The target is an Xcc1710-like domain-containing protein from Nitrosomonadales.

Target sequence: MLPAHSKFVIHNDAANPAFRLTRAPANLYTRRNLYTYEVIVKLHLANLGETKLFTDYSDTHVSVNRERFETCIVVMGEEVRTDWNASNFDALTEAHFEYFLALKPEVILMGTGIAQRFAHPRLYRALTNAGIGVEFMDTPAACRTYNILAEEGRKVIAAILF

Starting minibinder sequence: MSERERDRFIAAMILINIRVKSGEISPEKAKKLKRRLKKRNPELAKKYDKLLREFLKKYGLDPEEFD

Computed backbone of the complex, before any changes:
Amino acid sequence: MLPAHSKFVIHNDAANPAFRLTRAPANLYTRRNLYTYEVIVKLHLANLGETKLFTDYSDTHVSVNRERFETCIVVMGEEVRTDWNASNFDALTEAHFEYFLALKPEVILMGTGIAQRFAHPRLYRALTNAGIGVEFMDTPAACRTYNILAEEGRKVIAAILF
Amino acid sequence: MSERERDRFIAAMILINIRVKSGEISPEKAKKLKRRLKKRNPELAKKYDKLLREFLKKYGLDPEEFD
């Protein structure tokens, strides 16, 4: 997958940052190009500093905007939340699902660790009744799917377990 | 089938569900779109349908409630 911020890959720069991310090529510093380039780079950097996307994952961690997390987290918009207090998939309760009601997402991607697991629908009935979708997938798939949906501008939550 | 193709298929299925719930498309149109998506991706559609059937069987659920 390309870096989740495809919008900061407006360039075809080989040195690349942007990033291709991607340092600017030397001749981007002509007066006109410099002005446009700085605006684009500032918007991308502001989005990186605010918009949260998964940048890596393993059996024991995920990284969000290059920050490593080894505990269960909730990722949405411009925020990583550590107050969900889920310890593992088997310990999930109705209260853990009801946590998301106040956040009002369109869909929650539940990353269930290295294997896809499904909770009984009665545990998340409150979300279903509120019209909030709940999707279960392994944690790597949740990270990748979250980045796709977030880049489409949808109000998505990733809830990560190990 | 590549991991990127699988991710795109799953994301598209989720997007269709989101659009139904937001009122952007009708349930009838959503069924048509899902059918077209599955026709273009027959192996992914098989895996998706198998997982759904296994989930429904595990919890004794009606397919019509979760379509």
């Amino acid at each position: 997958m390309l870096p989740a911020h495809s919008k900061f890959v407006i360039h075809n720069d080989a040195a690349n940052p942007a990033f291709r991310l991607t340092r600017a090529p030397a001749n981007l510093y002509t007066r006109r190009n410099l002005y446009t380039y700085e605006v684009i780079v500032k918007l991308h950097l502001a989005n990186l500093g605010e918009t949260k996307l998964f940048t890596d994952y393993s059996d024991t961690h995920v990284s969000v905007n290059r920050e490593r997390f080894e505990t269960c987290i909730v990722v949405m918009g411009e925020e990583v939340r550590t107050d969900w207090n889920a310890s593992n998939f088997d310990a999930l309760t109705e209260a853990h699902f009801e946590y998301f009601l106040a956040l009002k997402p369109e869909v929650i991607l539940m990353g269930t660790g290295i294997a896809q697991r499904f909770a009984h629908p009665r545990l998340y009935r409150a979300l279903t009744n509120a019209g909030i979708g709940v999707e279960f997938m392994d944690t790597p798939a949740a990270c990748r799917t979250y980045n796709i949906l977030a880049e489409e501008g949808r109000k998505v939550i990733a809830a990560i377990l190990f | 089938m590549s991991e990127r193709e699988r991710d795109r298929f799953i994301a598209a299925m989720i997007l269709i569900n989101i659009r139904v719930k937001s009122g952007e498309i009708s349930p009838e149109k959503a069924k048509k779109l899902k059918r077209r998506l599955k026709k273009r991706n027959p192996e992914l559609a098989k895996k998706y349908d198998k997982l759904l059937r296994e989930f429904l069987k595990k919890y004794g659920l009606d397919p019509e409630e979760f379509d």

All structures and outcomes here are computed predictions, not laboratory measurements.

## Step 1: Glu3Lys/Ala11Lys

In the starting design, our running best, binder Glu3 forms a salt bridge with target Arg144, and binder Ala11 rests against target Ile148. Both lie in helix 1.

For the Glu3Lys/Ala11Lys variant, predicted affinity falls sharply, and no reliable complex emerges. Lys3 may repel Arg144, while Lys11 may force a charge against a hydrophobic surface. Neither change is kept.

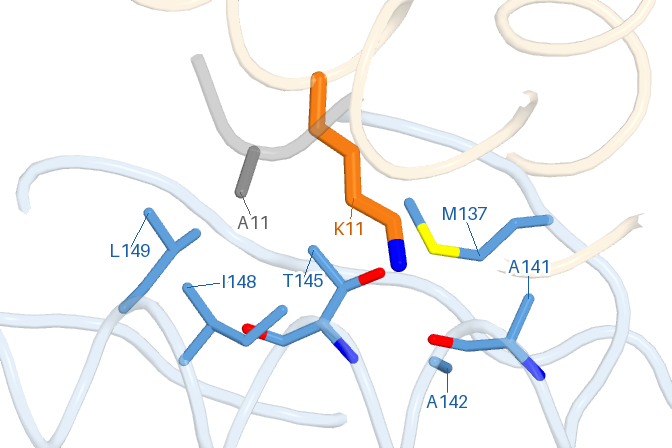
Ala11Lys near target Thr145, Ile148 and Leu149, with the old side chain gray, the new one orange and target residues blue. The close-ups each come from a single predicted structure, whose polar contacts are dashed; the text counts only contacts that most of the models share.

## Step 2: Glu3Trp/Asp7Leu

Binder Glu3 and Asp7, a helical turn apart, both form salt bridges with target Arg144.

Glu3Trp/Asp7Leu is predicted to reduce affinity greatly compared with the running best, leaving the binder's placement uncertain. Neither hydrophobic replacement can balance the arginine's charge, which plausibly explains the loss.

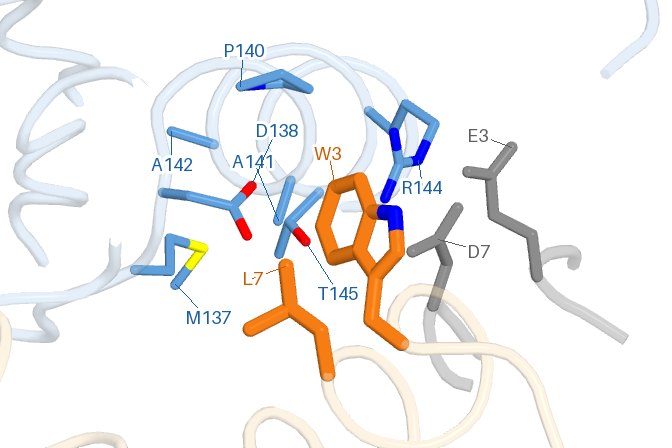
Glu3Trp/Asp7Leu near target Ala141, Arg144 and Thr145.

## Step 3: Ala11Met/Leu51Trp

Binder Ala11 meets target Ile148, while Leu51, in binder helix 3, only grazes target Gln116.

Should the binder carry Ala11Met/Leu51Trp, its affinity is expected to drop steeply. The model finds no convincing way to dock it. Both replacements are larger, so crowding is possible at either site.

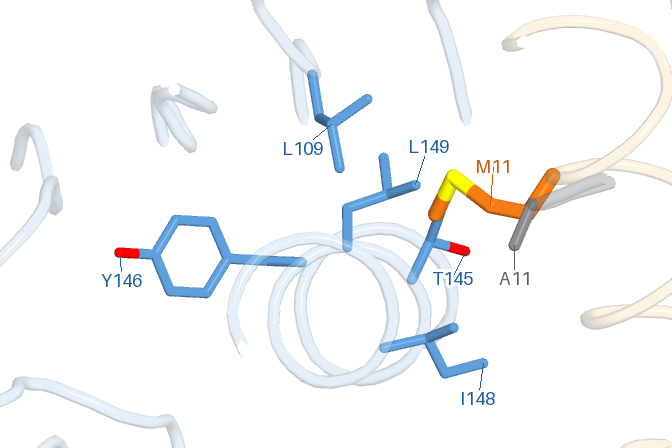
Ala11Met near target Thr145, Ile148 and Leu149.

## Step 4: Ile18Gly

Ile18, in binder helix 1, lies against target Glu106, Val107 and Arg154.

The takeaway for Ile18Gly is that predicted binding deteriorates badly, with no dependable pose. Glycine removes the side chain that fills this site and also tends to destabilize helices. Either effect could be responsible.

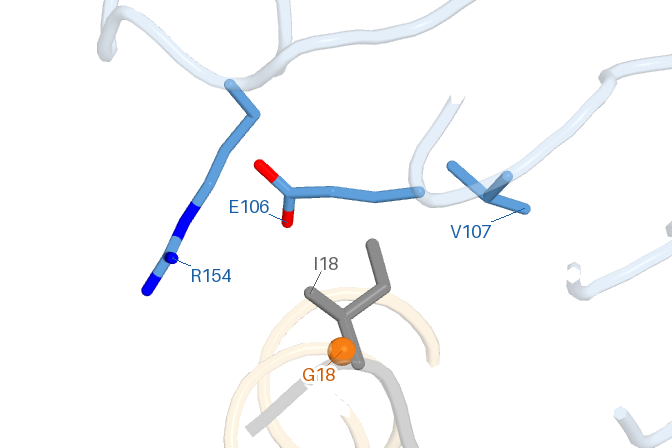
Ile18Gly beside target Glu106, Val107 and Arg154.

## Step 5: Ile18Val

This change shortens the same binder isoleucine, nestled among target Glu106, Val107 and Arg154, by one carbon.

For the Ile18Val variant, predicted affinity stays about level. The binder shifts, but Val18 reaches the same partners, suggesting that a smaller branched hydrophobic side chain suffices. With no clear gain, the running best keeps Ile18.

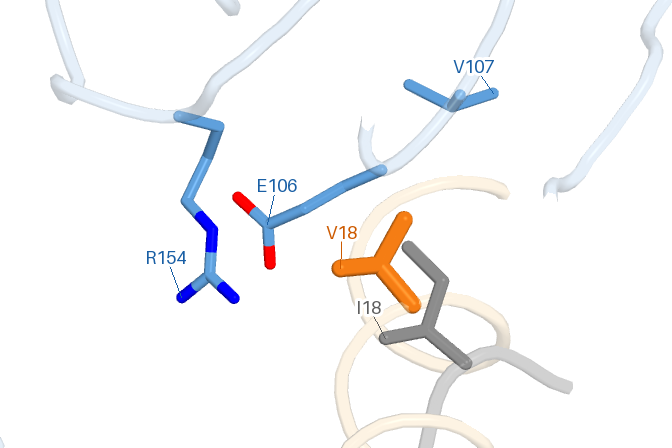
Ile18Val beside target Glu106, Val107 and Arg154.

## Step 6: Lys21Arg/Tyr59Gln

Lys21, in binder helix 1, touches target Gly131. Tyr59, in binder helix 3, hydrogen-bonds to the backbone of target Phe118 and lies along Ala119, His120 and Pro121.

Lys21Arg/Tyr59Gln is predicted to enhance affinity and becomes the running best. Arg21 retains Gly131 and adds a hydrogen bond to the backbone of target Glu106, a role suited to arginine's long reach. Gln59 keeps only His120, but binder Leu51 and Leu52 now settle against target Phe118. Binder Phe55 leaves target Pro121, and binder Glu24 comes near the like-charged target Glu106. The gain could stem from the new hydrogen bond, the repacking of helix 3, or both.

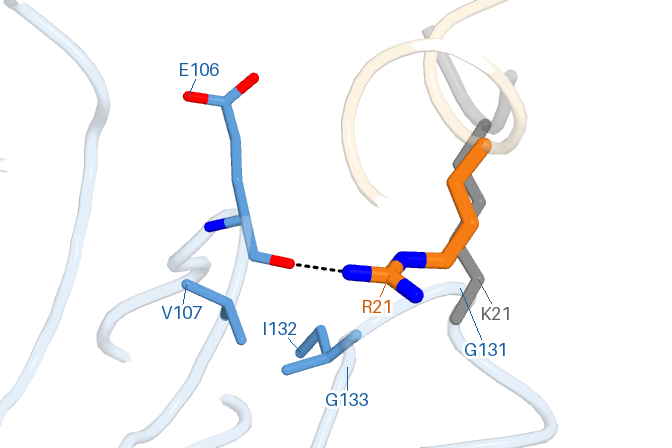
Lys21Arg near target Glu106, Val107 and Gly131.

## Step 7: Ile14Asn/Leu52Val

Ile14, in binder helix 1, sits against target Val107, Glu135 and Leu149. Binder Leu52 contacts target Phe118.

With Ile14Asn/Leu52Val, affinity is expected to fall far below the running best, and the complex becomes uncertain. Polar asparagine probably suits the largely hydrophobic site poorly, though the shorter Val52 could also lose Phe118.

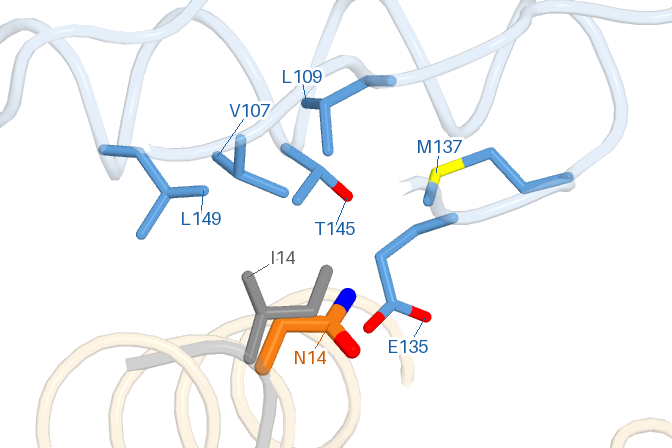
Ile14Asn near target Val107, Glu135 and Leu149.

## Step 8: Leu51Phe

Binder Leu51 now rests on the ring of target Phe118.

The takeaway for Leu51Phe is a large decline in predicted binding. Phe51 touches target Gln116 as well as Phe118, but binder Leu52 loses Phe118 and binder Phe55 loses target His120. The bulky ring seems to win its extra contact by displacing its neighbors.

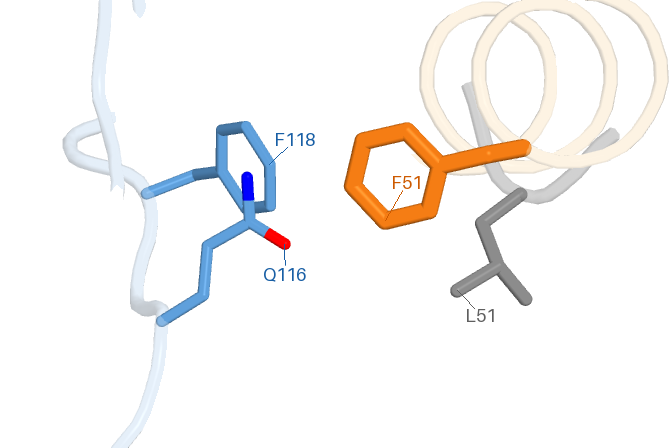
Leu51Phe beside target Gln116 and Phe118.

## Step 9: Ala11Pro/Gln59Asp

Binder Ala11 touches target Ile148, and binder Gln59 touches target His120.

For the Ala11Pro/Gln59Asp variant, computed affinity falls sharply. Both contacts survive and Pro11 also reaches target Thr145, but the binder moves and its Phe55 comes away from His120. Proline may distort helix 1 by interrupting its backbone hydrogen bonds, although Asp59 could share the blame.

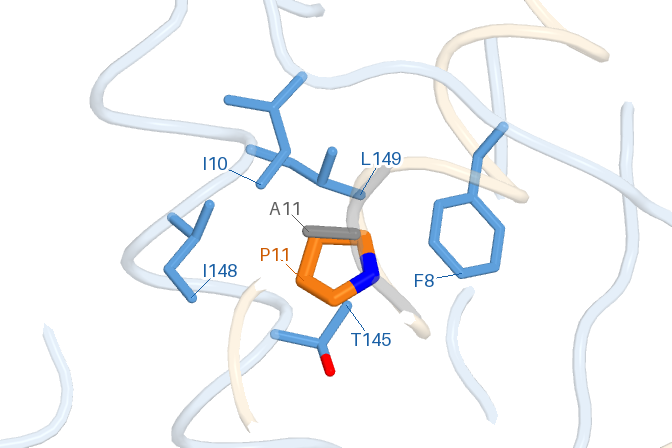
Ala11Pro near target Thr145, Ile148 and Leu149.

## Step 10: Glu24Trp/Leu51Trp

Glu24, in a binder loop, forms a salt bridge with target Arg154 while lying near target Glu106. Binder Leu51 contacts target Phe118.

Glu24Trp/Leu51Trp is predicted to reduce affinity severely, and no trustworthy arrangement is found. Trp24 cannot form the salt bridge, and Trp51 may crowd its neighbors as phenylalanine appears to.

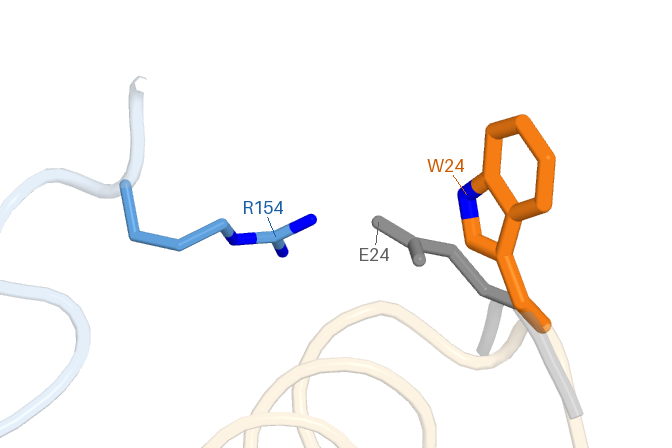
Glu24Trp beside target Arg154.

## Step 11: Ile14Asp/Leu51Gln

Binder Ile14 covers target Val107, Glu135 and Leu149, while binder Leu51 leans on target Phe118.

Should the binder carry Ile14Asp/Leu51Gln, its modelled affinity drops steeply, with no well-defined complex. Both changes make hydrophobic contact residues polar, and Asp14 may also repel Glu135. Their separate costs are unknown.

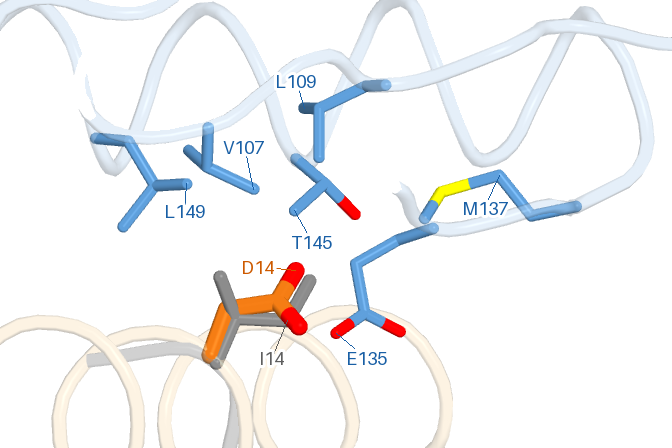
Ile14Asp near target Val107, Glu135 and Leu149.

## Step 12: Asp7Asn/Phe66Leu

Binder Asp7 pairs with target Arg144. Phe66, in the binder's tail, lies against target Pro121.

The takeaway for Asp7Asn/Phe66Leu is that predicted binding deteriorates markedly. Asn7 still touches Arg144 but has no charge for a salt bridge, and Leu66 makes no lasting target contact. Binder Ile10 picks up target Met137, apparently too little compensation. Either the charge or the aromatic ring may be the greater loss.

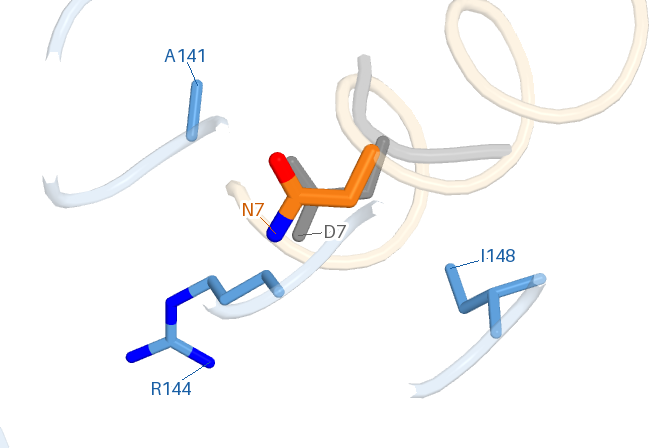
Asp7Asn near target Ala141, Arg144 and Ile148.

## Step 13: Ile18Lys/Asp67Ile

Binder Ile18 fits against target Glu106, Val107 and Arg154. The binder's terminal Asp67 has no stable partner on the target.

For the Ile18Lys/Asp67Ile variant, predicted affinity falls a long way. Lys18 keeps Glu106 but loses Val107 and brings positive charge near Arg154. Other helix 1 contacts rearrange, with binder Ala11 trading target Ile148 for Leu149, and binder Ile14 losing Leu149. Ile67 stays unengaged, making the lysine the likelier cause.

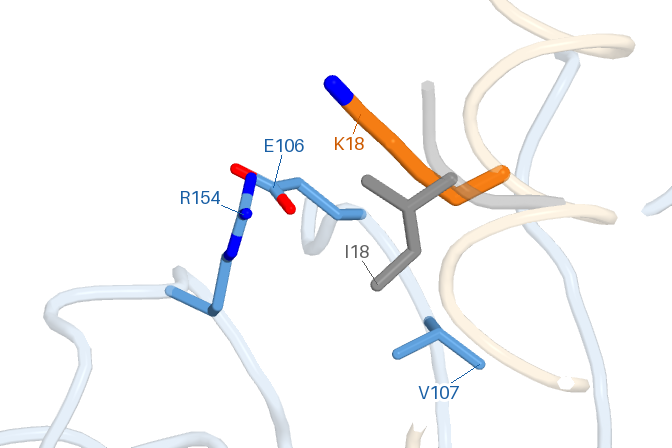
Ile18Lys beside target Glu106, Val107 and Arg154.

## Step 14: Ala11Leu

Binder Ala11 meets target Ile148 with just a methyl group.

Ala11Leu is predicted to reduce affinity compared with the running best. Leu11 reaches target Ile148 and Leu149, and binder Ile10 and Arg21 gain target Met137 and Gly133, respectively. However, binder Ile14 loses target Val107 and Leu149, and binder Leu15 loses target Arg154. The larger side chain probably nudges helix 1 out of its close fit.

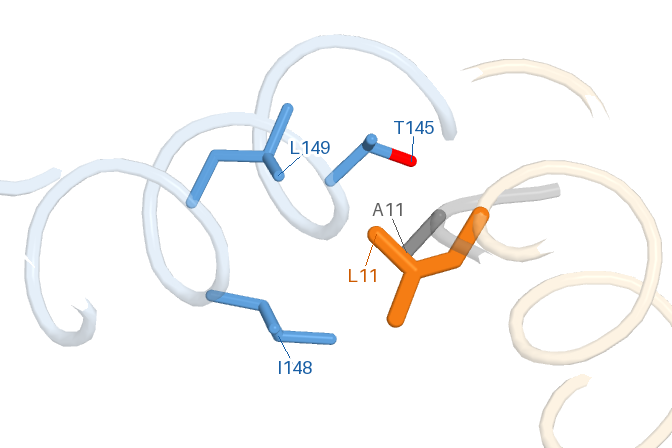
Ala11Leu beside target Thr145, Ile148 and Leu149.

## Step 15: Leu52Arg

Leu52, in binder helix 3, lies against target Phe118.

Should the binder carry Leu52Arg, its affinity is expected to rise, and this variant becomes the running best. Arg52 touches the same phenylalanine and gains no new partner, so the contacts alone do not explain the improvement. Arginine can lay its long chain or charged tip against an aromatic ring, which might help here.

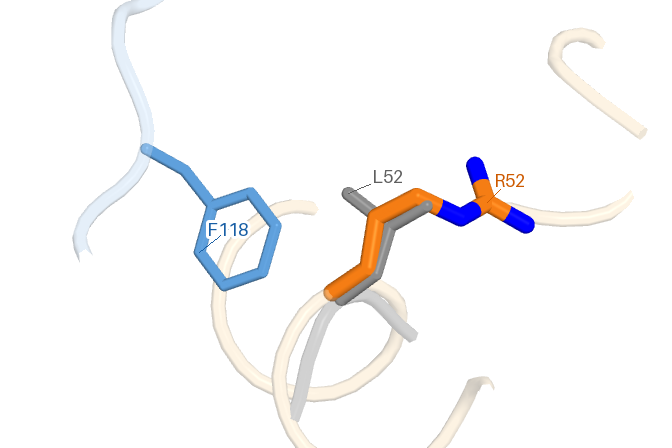
Leu52Arg beside target Phe118.

## Step 16: Ile14Val/Glu24His

Binder Ile14 contacts target Val107, Glu135 and Leu149. Binder Glu24 bridges to target Arg154, close to target Glu106.

The takeaway for Ile14Val/Glu24His is weaker predicted binding. Val14 keeps isoleucine's partners and adds target Leu109. Binder Ile10 gains target Met137 and Thr145, and binder Asn17 hydrogen-bonds to target Glu135. His24, however, has no persistent target contact. The lost salt bridge may outweigh these gains, though neither change is tested alone.

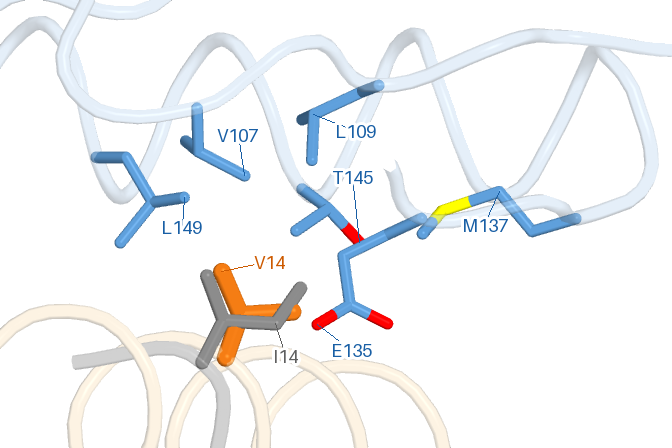
Ile14Val near target Val107, Leu109, Glu135 and Leu149.

## Step 17: Arg4Asp

Arg4, near the start of binder helix 1, touches Pro3 in the target's N-terminal loop.

For the Arg4Asp variant, predicted affinity stays roughly level. Asp4 no longer holds any target contact, which suggests that touching Pro3 contributes little. The running best retains Arg4.

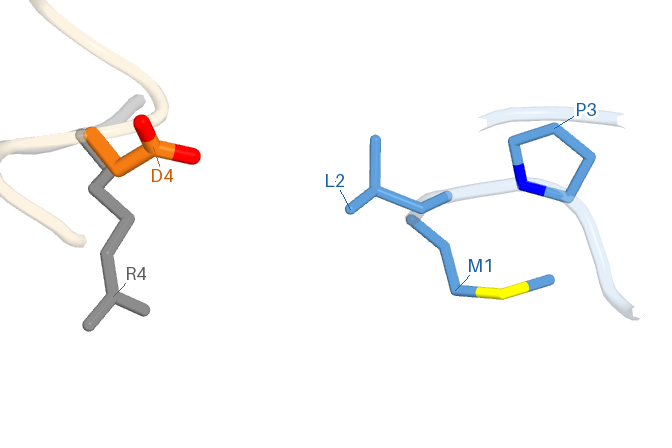
Arg4Asp near target Met1, Leu2 and Pro3.

## Step 18: Arg21Lys/Leu51Phe

Binder Arg21 hydrogen-bonds to the backbone of target Glu106 and touches target Gly131. Binder Leu51 rests on target Phe118.

Arg21Lys/Leu51Phe is predicted to reduce affinity greatly. Lys21 lacks the hydrogen bond and merely brushes target Gly131 and Ile132. Phe51 again spans target Gln116 and Phe118, while binder Arg52 loses Phe118, Phe55 loses target Ala119 and Ile18 loses target Arg154. Leu51Phe is already costly alone in step 8, so this result cannot establish how much Arg21 matters.

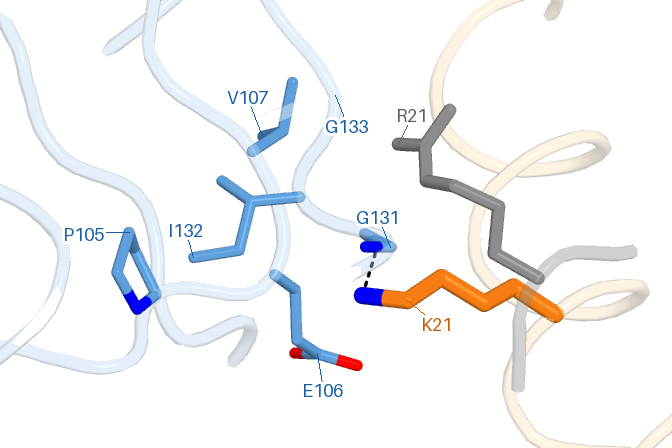
Arg21Lys near target Glu106, Gly131 and Ile132.

## What the predictions favor

The overall best design carries Lys21Arg/Leu52Arg/Tyr59Gln. It has a confidently modelled interface and higher predicted affinity than the starting design.

Final sequence: MSERERDRFIAAMILINIRVRSGEISPEKAKKLKRRLKKRNPELAKKYDKLRREFLKKQGLDPEEFD

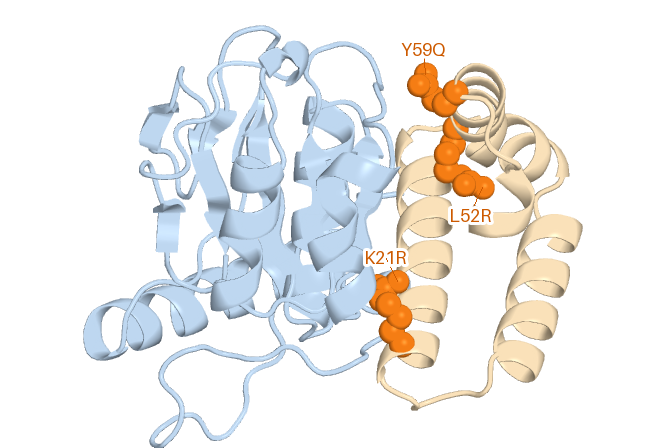
The final complex, with the target pale blue, the binder pale orange and the side chains that differ from the start as orange spheres.

Along binder helix 1, the predictions favor a close hydrophobic fit: small Ala11 against target Ile148, Ile14 against target Val107 and Leu149, and isoleucine or valine at position 18 between target Val107 and Arg154. Acidic residues flank this strip, with binder Glu3 and Asp7 pairing with target Arg144, and binder Glu24 with target Arg154. Binder Arg21 adds a hydrogen bond to the backbone of target Glu106. Support for these polar contacts comes only from combined changes.

On the target's loop and helix from Phe118 to Pro121, the favored arrangement puts binder Leu51, Arg52 and Phe55 around Phe118, Gln59 against His120, and Leu56, Leu61 and Phe66 against Pro121.

The predictions argue most directly against leucine at binder position 11, glycine at 18 and phenylalanine at 51. More tentatively, they discourage other bulky residues at 11 and 51, proline at 11, polar or charged residues at 14 and 18, and removal of the flanking acids or the Phe66 ring. On this target, a larger side chain that gains a contact can cost its neighbors theirs.